Q: The target is acylphosphatase from Eubacteriales: MKRYYIIVEGRVQGVGFRYFVQSIAAGYGLTGWVRNLENGMVDMEVQGEDALIHKFMTAVRKGNHFIRVEDYSMKPIALGVDSKFKIKY

The starting binder is a nanobody, numbered sequentially along its chain: QVQLQESGGGLVQPGGSLRLSCAASGFTFSSYSMSWVRQAPGEGREWVSSINKRGDRTYYADSVKGRFTIARDNVKNTLYLLMDSLKSDDTAVYYCARVDIETGKTSWGQGTQVTVSS

A model of the two together, with the target as the first chain:
């Protein structure tokens, strides 16, 4: 069980990215949250099985026709308490 | 210490153009993505545009796409926003922002006022 703070930049706001991330996280049984930052980036916290978090990140970085992840960072953080993966506003 | 100084704002008629500049110092400018963010009176901050470290990828909010152009000069350590076809809805204080992909933290300039009025 691991938890990460992740920041992404690229074509990630106004393109359905937060819902894309939420869908993938739910599919892997991961918990946490995702939100838009005022500076155009998106940040998130993701918790679950470490191998599944890395598969999640691979899928997120792949994007889709509208979503383009140019760069990201990923830092381990302390475990938290979440029951689901939610969009934070 | 990070210093960002915006300039080039002013009063302009609808349909007009302005070029904003942001002089950067106190950090390695070419190592950071940069953004323009605006704040209209009584509103929250609204992301406008971003540019990557090298300047070869640019991103725009839908409200400005096709009208605004972000650019950077990594030799002069300057960020630009060329604004065309200005509308009254573009009236705001425009902030230059340094973004840090490692921390998620933003360093802000003091802003420059853009006023579009008929």

A: The structures and binding effects here are model predictions, so experiments might show something different.

Q: What happens with the binder mutations R to Y at position 57, D to P at 100 and G to K at 104?

A: Computed binding goes down sharply, so the starting design stays. Binder R57, in CDR2, forms a salt bridge with target E70, while D100 and G104, in CDR3, only graze the target. The mutant cannot be placed reliably. Adding proline and removing glycine may distort CDR3, but no single mutation can be blamed.

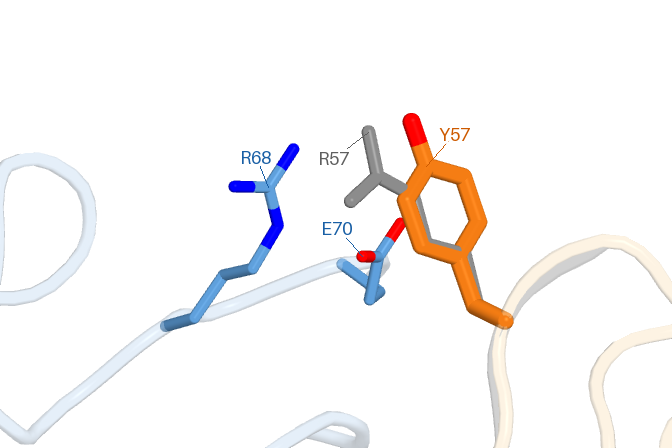
R to Y at 57 is overlaid on the earlier pose, with the old side chain gray, the new one orange, and target R68 and E70 blue. Only one of the repeated predictions is pictured each time, with dashes for its possible hydrogen bonds; only those that persist from model to model count as bonds in the text.

Q: What about E to D at position 102, T to A at 103 and T to Y at 106?

A: This is predicted to weaken binding greatly and is dropped. In the starting CDR3, E102 makes a backbone hydrogen bond with target K75, T103 brushes the surface, and T106 hydrogen-bonds to target N39. Tyrosine may be too bulky to keep that last bond, though the mutant's position is uncertain.

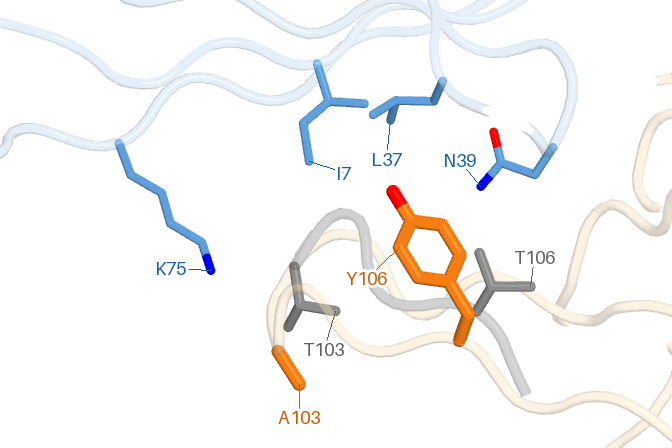
T to Y at 106 and T to A at 103 are overlaid on the earlier pose near target I7, L37, N39 and K75.

Q: And V to L at position 99, D to S at 100 and T to E at 106?

A: These are computed to be very unfavorable, and none is kept. Binder V99 rests against target N39 and M41, and T106 bonds to that same asparagine. Longer side chains might crowd this patch, but there is no dependable structure to confirm it.

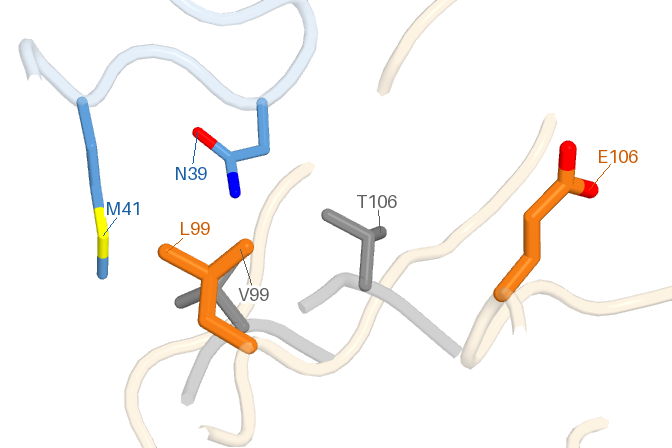
V to L at 99 and T to E at 106 are overlaid on the earlier pose beside target N39 and M41.

Q: How about T to S at position 58, K to R at 105 and T to S at 106?

A: Computed binding goes up, making this the best design so far. Binder position 58 has no lasting target contact either way. S106 keeps the hydrogen bond to target N39, which binder R105 now brushes and G104 now holds through a backbone hydrogen bond. CDR3 may be settling more closely around that asparagine, though the mutations' effects cannot be separated.

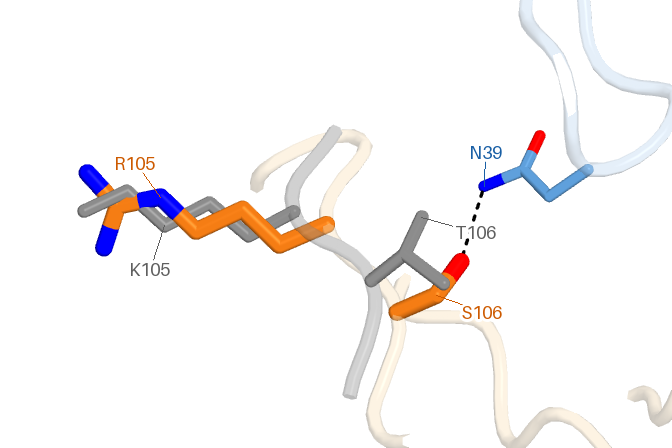
T to S at 106 and K to R at 105 are shown with target N39.

Q: What comes of K to Y at position 53, R to Y at 57 and V to N at 99?

A: The mutant is predicted to strengthen binding, and all three mutations carry forward. Binder K53 and R57 give up salt bridges to target D71 and E70 respectively, and Y53 makes no steady contact. However, Y57 lies against target R68 without arginine's like charge, which may compensate. Binder N99 keeps valine's contacts with target N39 and M41, and I101 gains one with target D71.

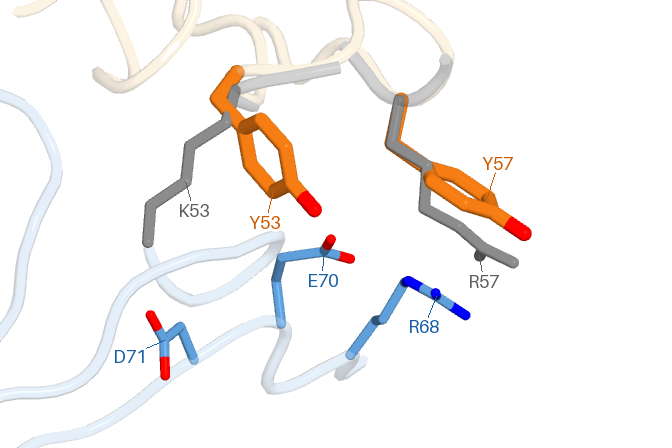
R to Y at 57 and K to Y at 53 are shown with target R68, E70 and D71.

Q: And S to T at position 33, S to G at 50 and D to E at 100?

A: Computed binding falls steeply, so the best design so far stands. In CDR1, T33 keeps serine's hydrogen bond to target E9. Binder G50 loses light contact with target N39 and G40, while position 100 still grazes target M41. The backbone of target N39 trades a bond from binder S35 for one from N99. These modest shifts do not explain so large a drop.

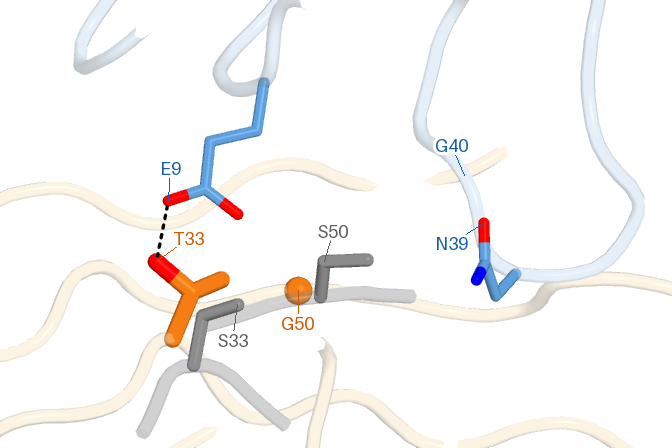
S to T at 33 and S to G at 50 appear with target E9, N39 and G40.

Q: What about S to N at position 50, N to S at 52 and I to Y at 101?

A: The set is computed to be strongly unfavorable and is discarded. Binder N50 gains a bond to the backbone of target G10, but S52 loses asparagine's bond to target E70. Y101 keeps most of isoleucine's contacts yet loses target I7 and V8, suggesting that the ring fits this strand less well.

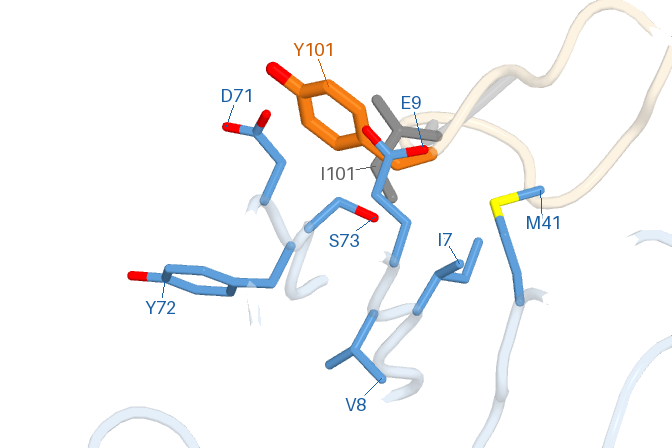
I to Y at 101 appears with target residues including I7, V8, E9 and Y72.

Q: How do Y to R at position 57, N to R at 99 and S to G at 106 fare?

A: They are predicted to weaken binding markedly and are not kept. No trustworthy pose emerges. Plausibly, binder R57 restores repulsion with target R68, R99 crowds target N39 and M41, and G106 lacks the hydroxyl for bonding to N39.

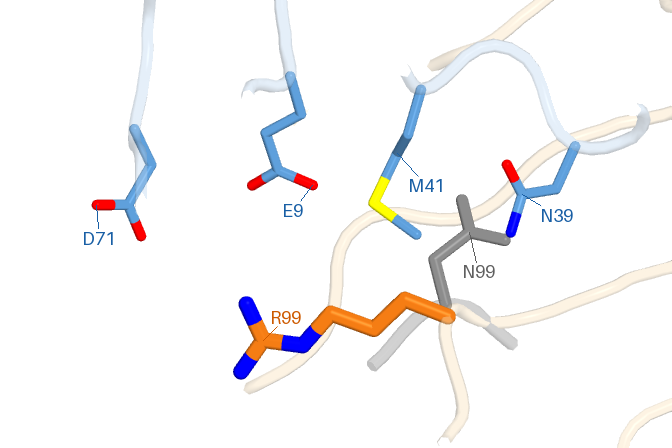
N to R at 99 is overlaid on the earlier pose among target E9, N39, M41 and D71.

Q: And Y to W at position 57, E to L at 102 and S to T at 106?

A: This mutant is computed to be favorable and becomes the best design so far. Whereas binder Y57 meets target R68, W57 lies across target E9, G10 and E70, so its broad ring may cover these strands better. Position 102 still skims target I7 and S73. T106 keeps the bond to target N39, and binder S50 and N99 add their own. Binder Y59 gains packing against target E70, although N52 loses its hold there and W47 leaves target Q13.

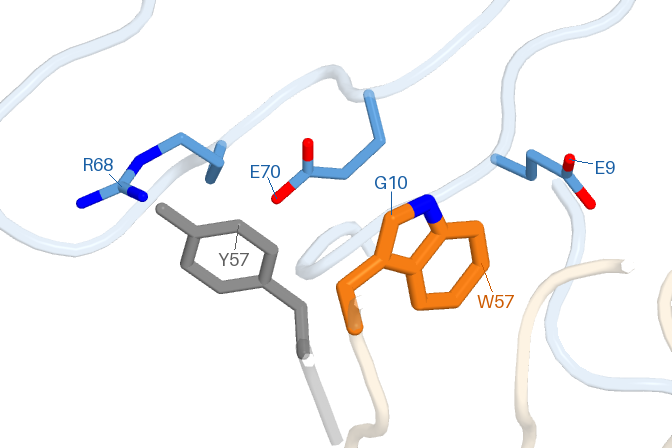
Y to W at 57 is shown with target E9, G10, R68 and E70.

Q: What happens with S to T at position 33, N to R at 99 and I to L at 101?

A: Computed binding drops a long way, and the mutant is set aside. At stake are binder S33's bond to target E9, N99's bond to target N39, and I101's seat against target I7, V8, E9 and Y72. The new contacts are too uncertain to reveal which matters most.

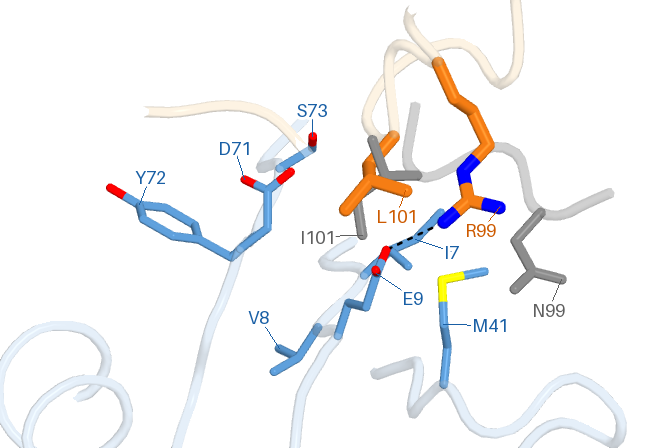
I to L at 101 and N to R at 99 appear with target residues including I7, E9, M41 and Y72.

Q: What if N to R at position 99 and I to L at 101 come with T to A at 103?

A: That too is predicted to weaken binding severely and is dropped, again without a reliable pose. Binder T103 only brushes target Y5 and I7, so suspicion falls on the pair shared with the previous mutant, without singling out either.

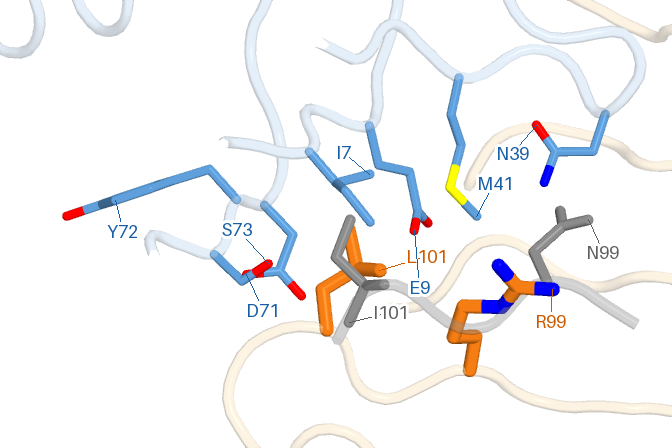
I to L at 101 and N to R at 99 appear with target residues including I7, N39, M41 and S73.

Q: How about W to R at position 57, N to S at 99 and L to E at 102?

A: Computed binding goes far down, leaving the best design so far unchanged. Binder S99 and E102 retain their predecessors' contacts. R57 loses tryptophan's contact with target E9 and G10 and brings positive charge near target R68, making it the likeliest cause.

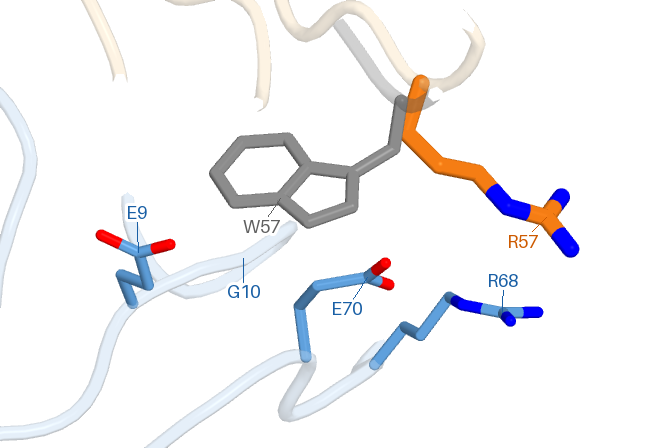
W to R at 57 is shown with target E9, G10, R68 and E70.

Q: And N to R at position 99, L to E at 102 and T to D at 106?

A: These are computed to be highly unfavorable and do not carry forward. Binder R99 gains a salt bridge with target E9 and bonds to the backbone of target N39, while E102 remains peripheral. But D106 loses threonine's bond to N39, binder S35 and S50 lose theirs, and R45 leaves target E38. Losing hold of this target loop seems to outweigh the gains, which include a backbone bond from binder G104.

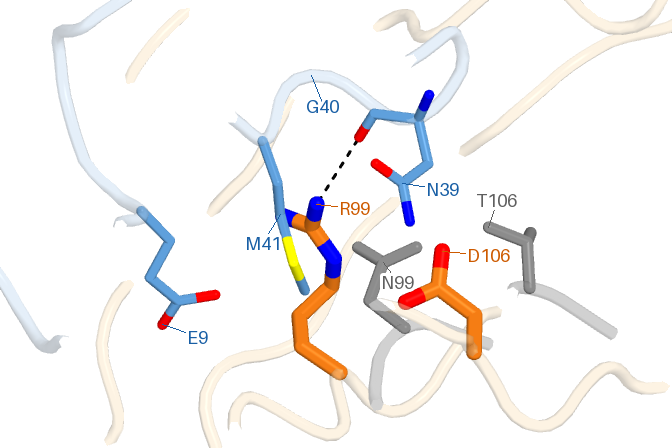
N to R at 99 and T to D at 106 appear with target E9, N39, G40 and M41.

Q: What about S to D at position 33, I to V at 101 and T to I at 106?

A: Computed binding goes down heavily, and none is kept. With the pose unresolved, the reasons are tentative: binder D33 may repel target E9, the shorter V101 may cover less of target I7 and Y72, and I106 has no hydroxyl to offer target N39.

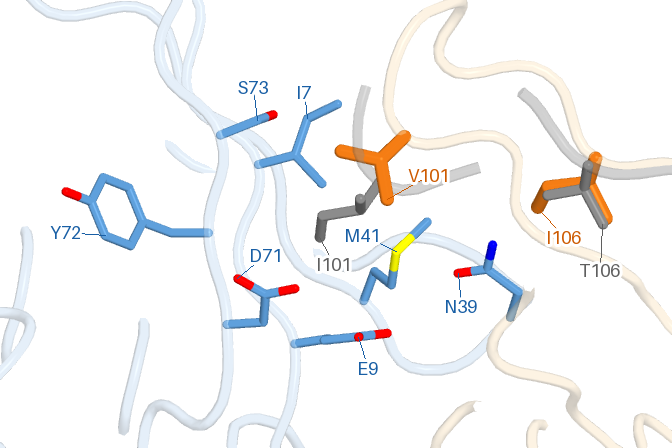
I to V at 101 and T to I at 106 are overlaid on the earlier pose near target I7, E9, N39 and Y72.

Q: What comes of S to H at position 50, Y to N at 59 and N to T at 99?

A: The mutant is predicted to weaken binding substantially and is discarded. Binder H50 adds a bond to target E9, but T99 loses the one to target N39. N59 still touches target R11 and bonds to the Q13 backbone, yet gives up tyrosine's contacts with target G10 and E70. The new polar bonds apparently cannot replace what is lost.

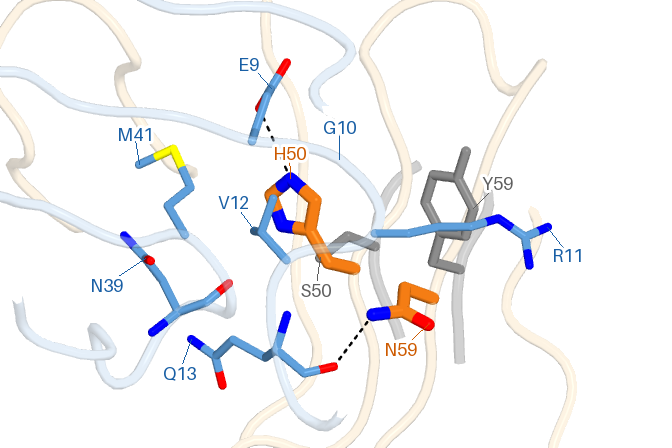
Y to N at 59 and S to H at 50 appear with target residues including E9, G10, R11, Q13 and N39.

Q: And W to R at position 57, N to V at 99 and I to L at 101?

A: This set is computed to be very unfavorable and is dropped. Binder R57 forms a salt bridge with target E70, but loses target E9 and G10 and sits near the like charge of target R68. V99 cannot make asparagine's bond to target N39, and L101 trades target V8 for M41 and D71. The losses at 57 and 99 probably outweigh the salt bridge.

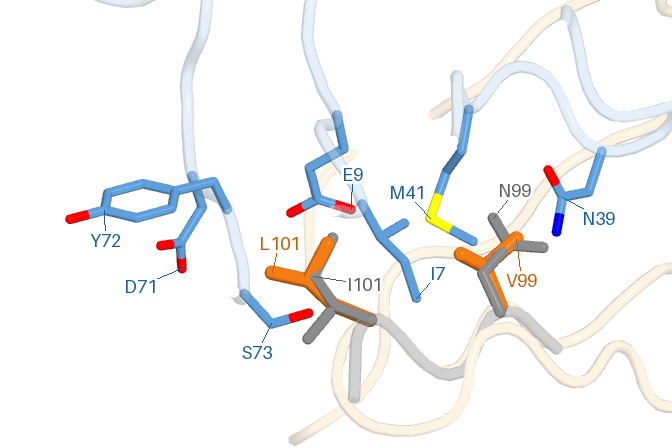
I to L at 101 and N to V at 99 appear with target residues including I7, N39, M41, D71 and Y72.

Q: Which design is the best overall?

A: It carries K to Y at 53, R to W at 57, T to S at 58, V to N at 99, E to L at 102 and K to R at 105. It is predicted to bind far more strongly than the start, with a confidently modelled interface: QVQLQESGGGLVQPGGSLRLSCAASGFTFSSYSMSWVRQAPGEGREWVSSINYRGDWSYYADSVKGRFTIARDNVKNTLYLLMDSLKSDDTAVYYCARNDILTGRTSWGQGTQVTVSS

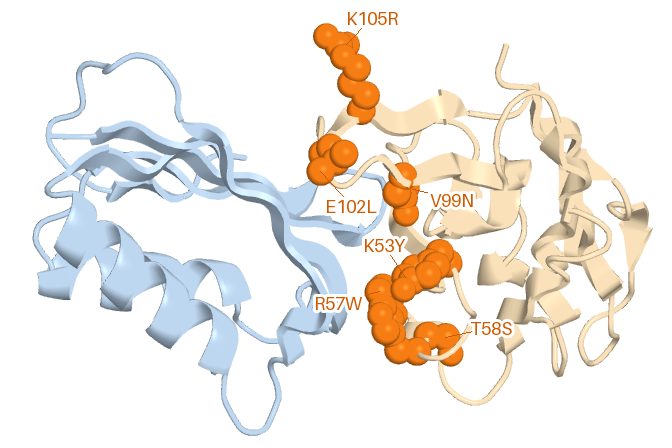
The whole complex shows the target in pale blue and the binder in pale orange, with side chains that differ from the start as orange spheres.

Q: What does this target want from a binder?

A: The predictions favor small polar side chains hydrogen-bonding around the target's N39 loop: serine at binder positions 35 and 50, asparagine at 99, and threonine or serine at 106. Binder framework residues R45, W47 and W108 rest against the same loop.

On the target's strands, they favor binder W57 and Y59 spanning target E9, G10, R11 and E70, isoleucine at 101 against target I7, V8 and Y72, and serine at 33 bonding to target E9.

They disfavor arginine at binder position 57, near target R68, as well as arginine at 99, replacements for I101, and bulky, acidic or nonpolar residues at 106. Since the mutations always come in groups, each of these preferences is an inference.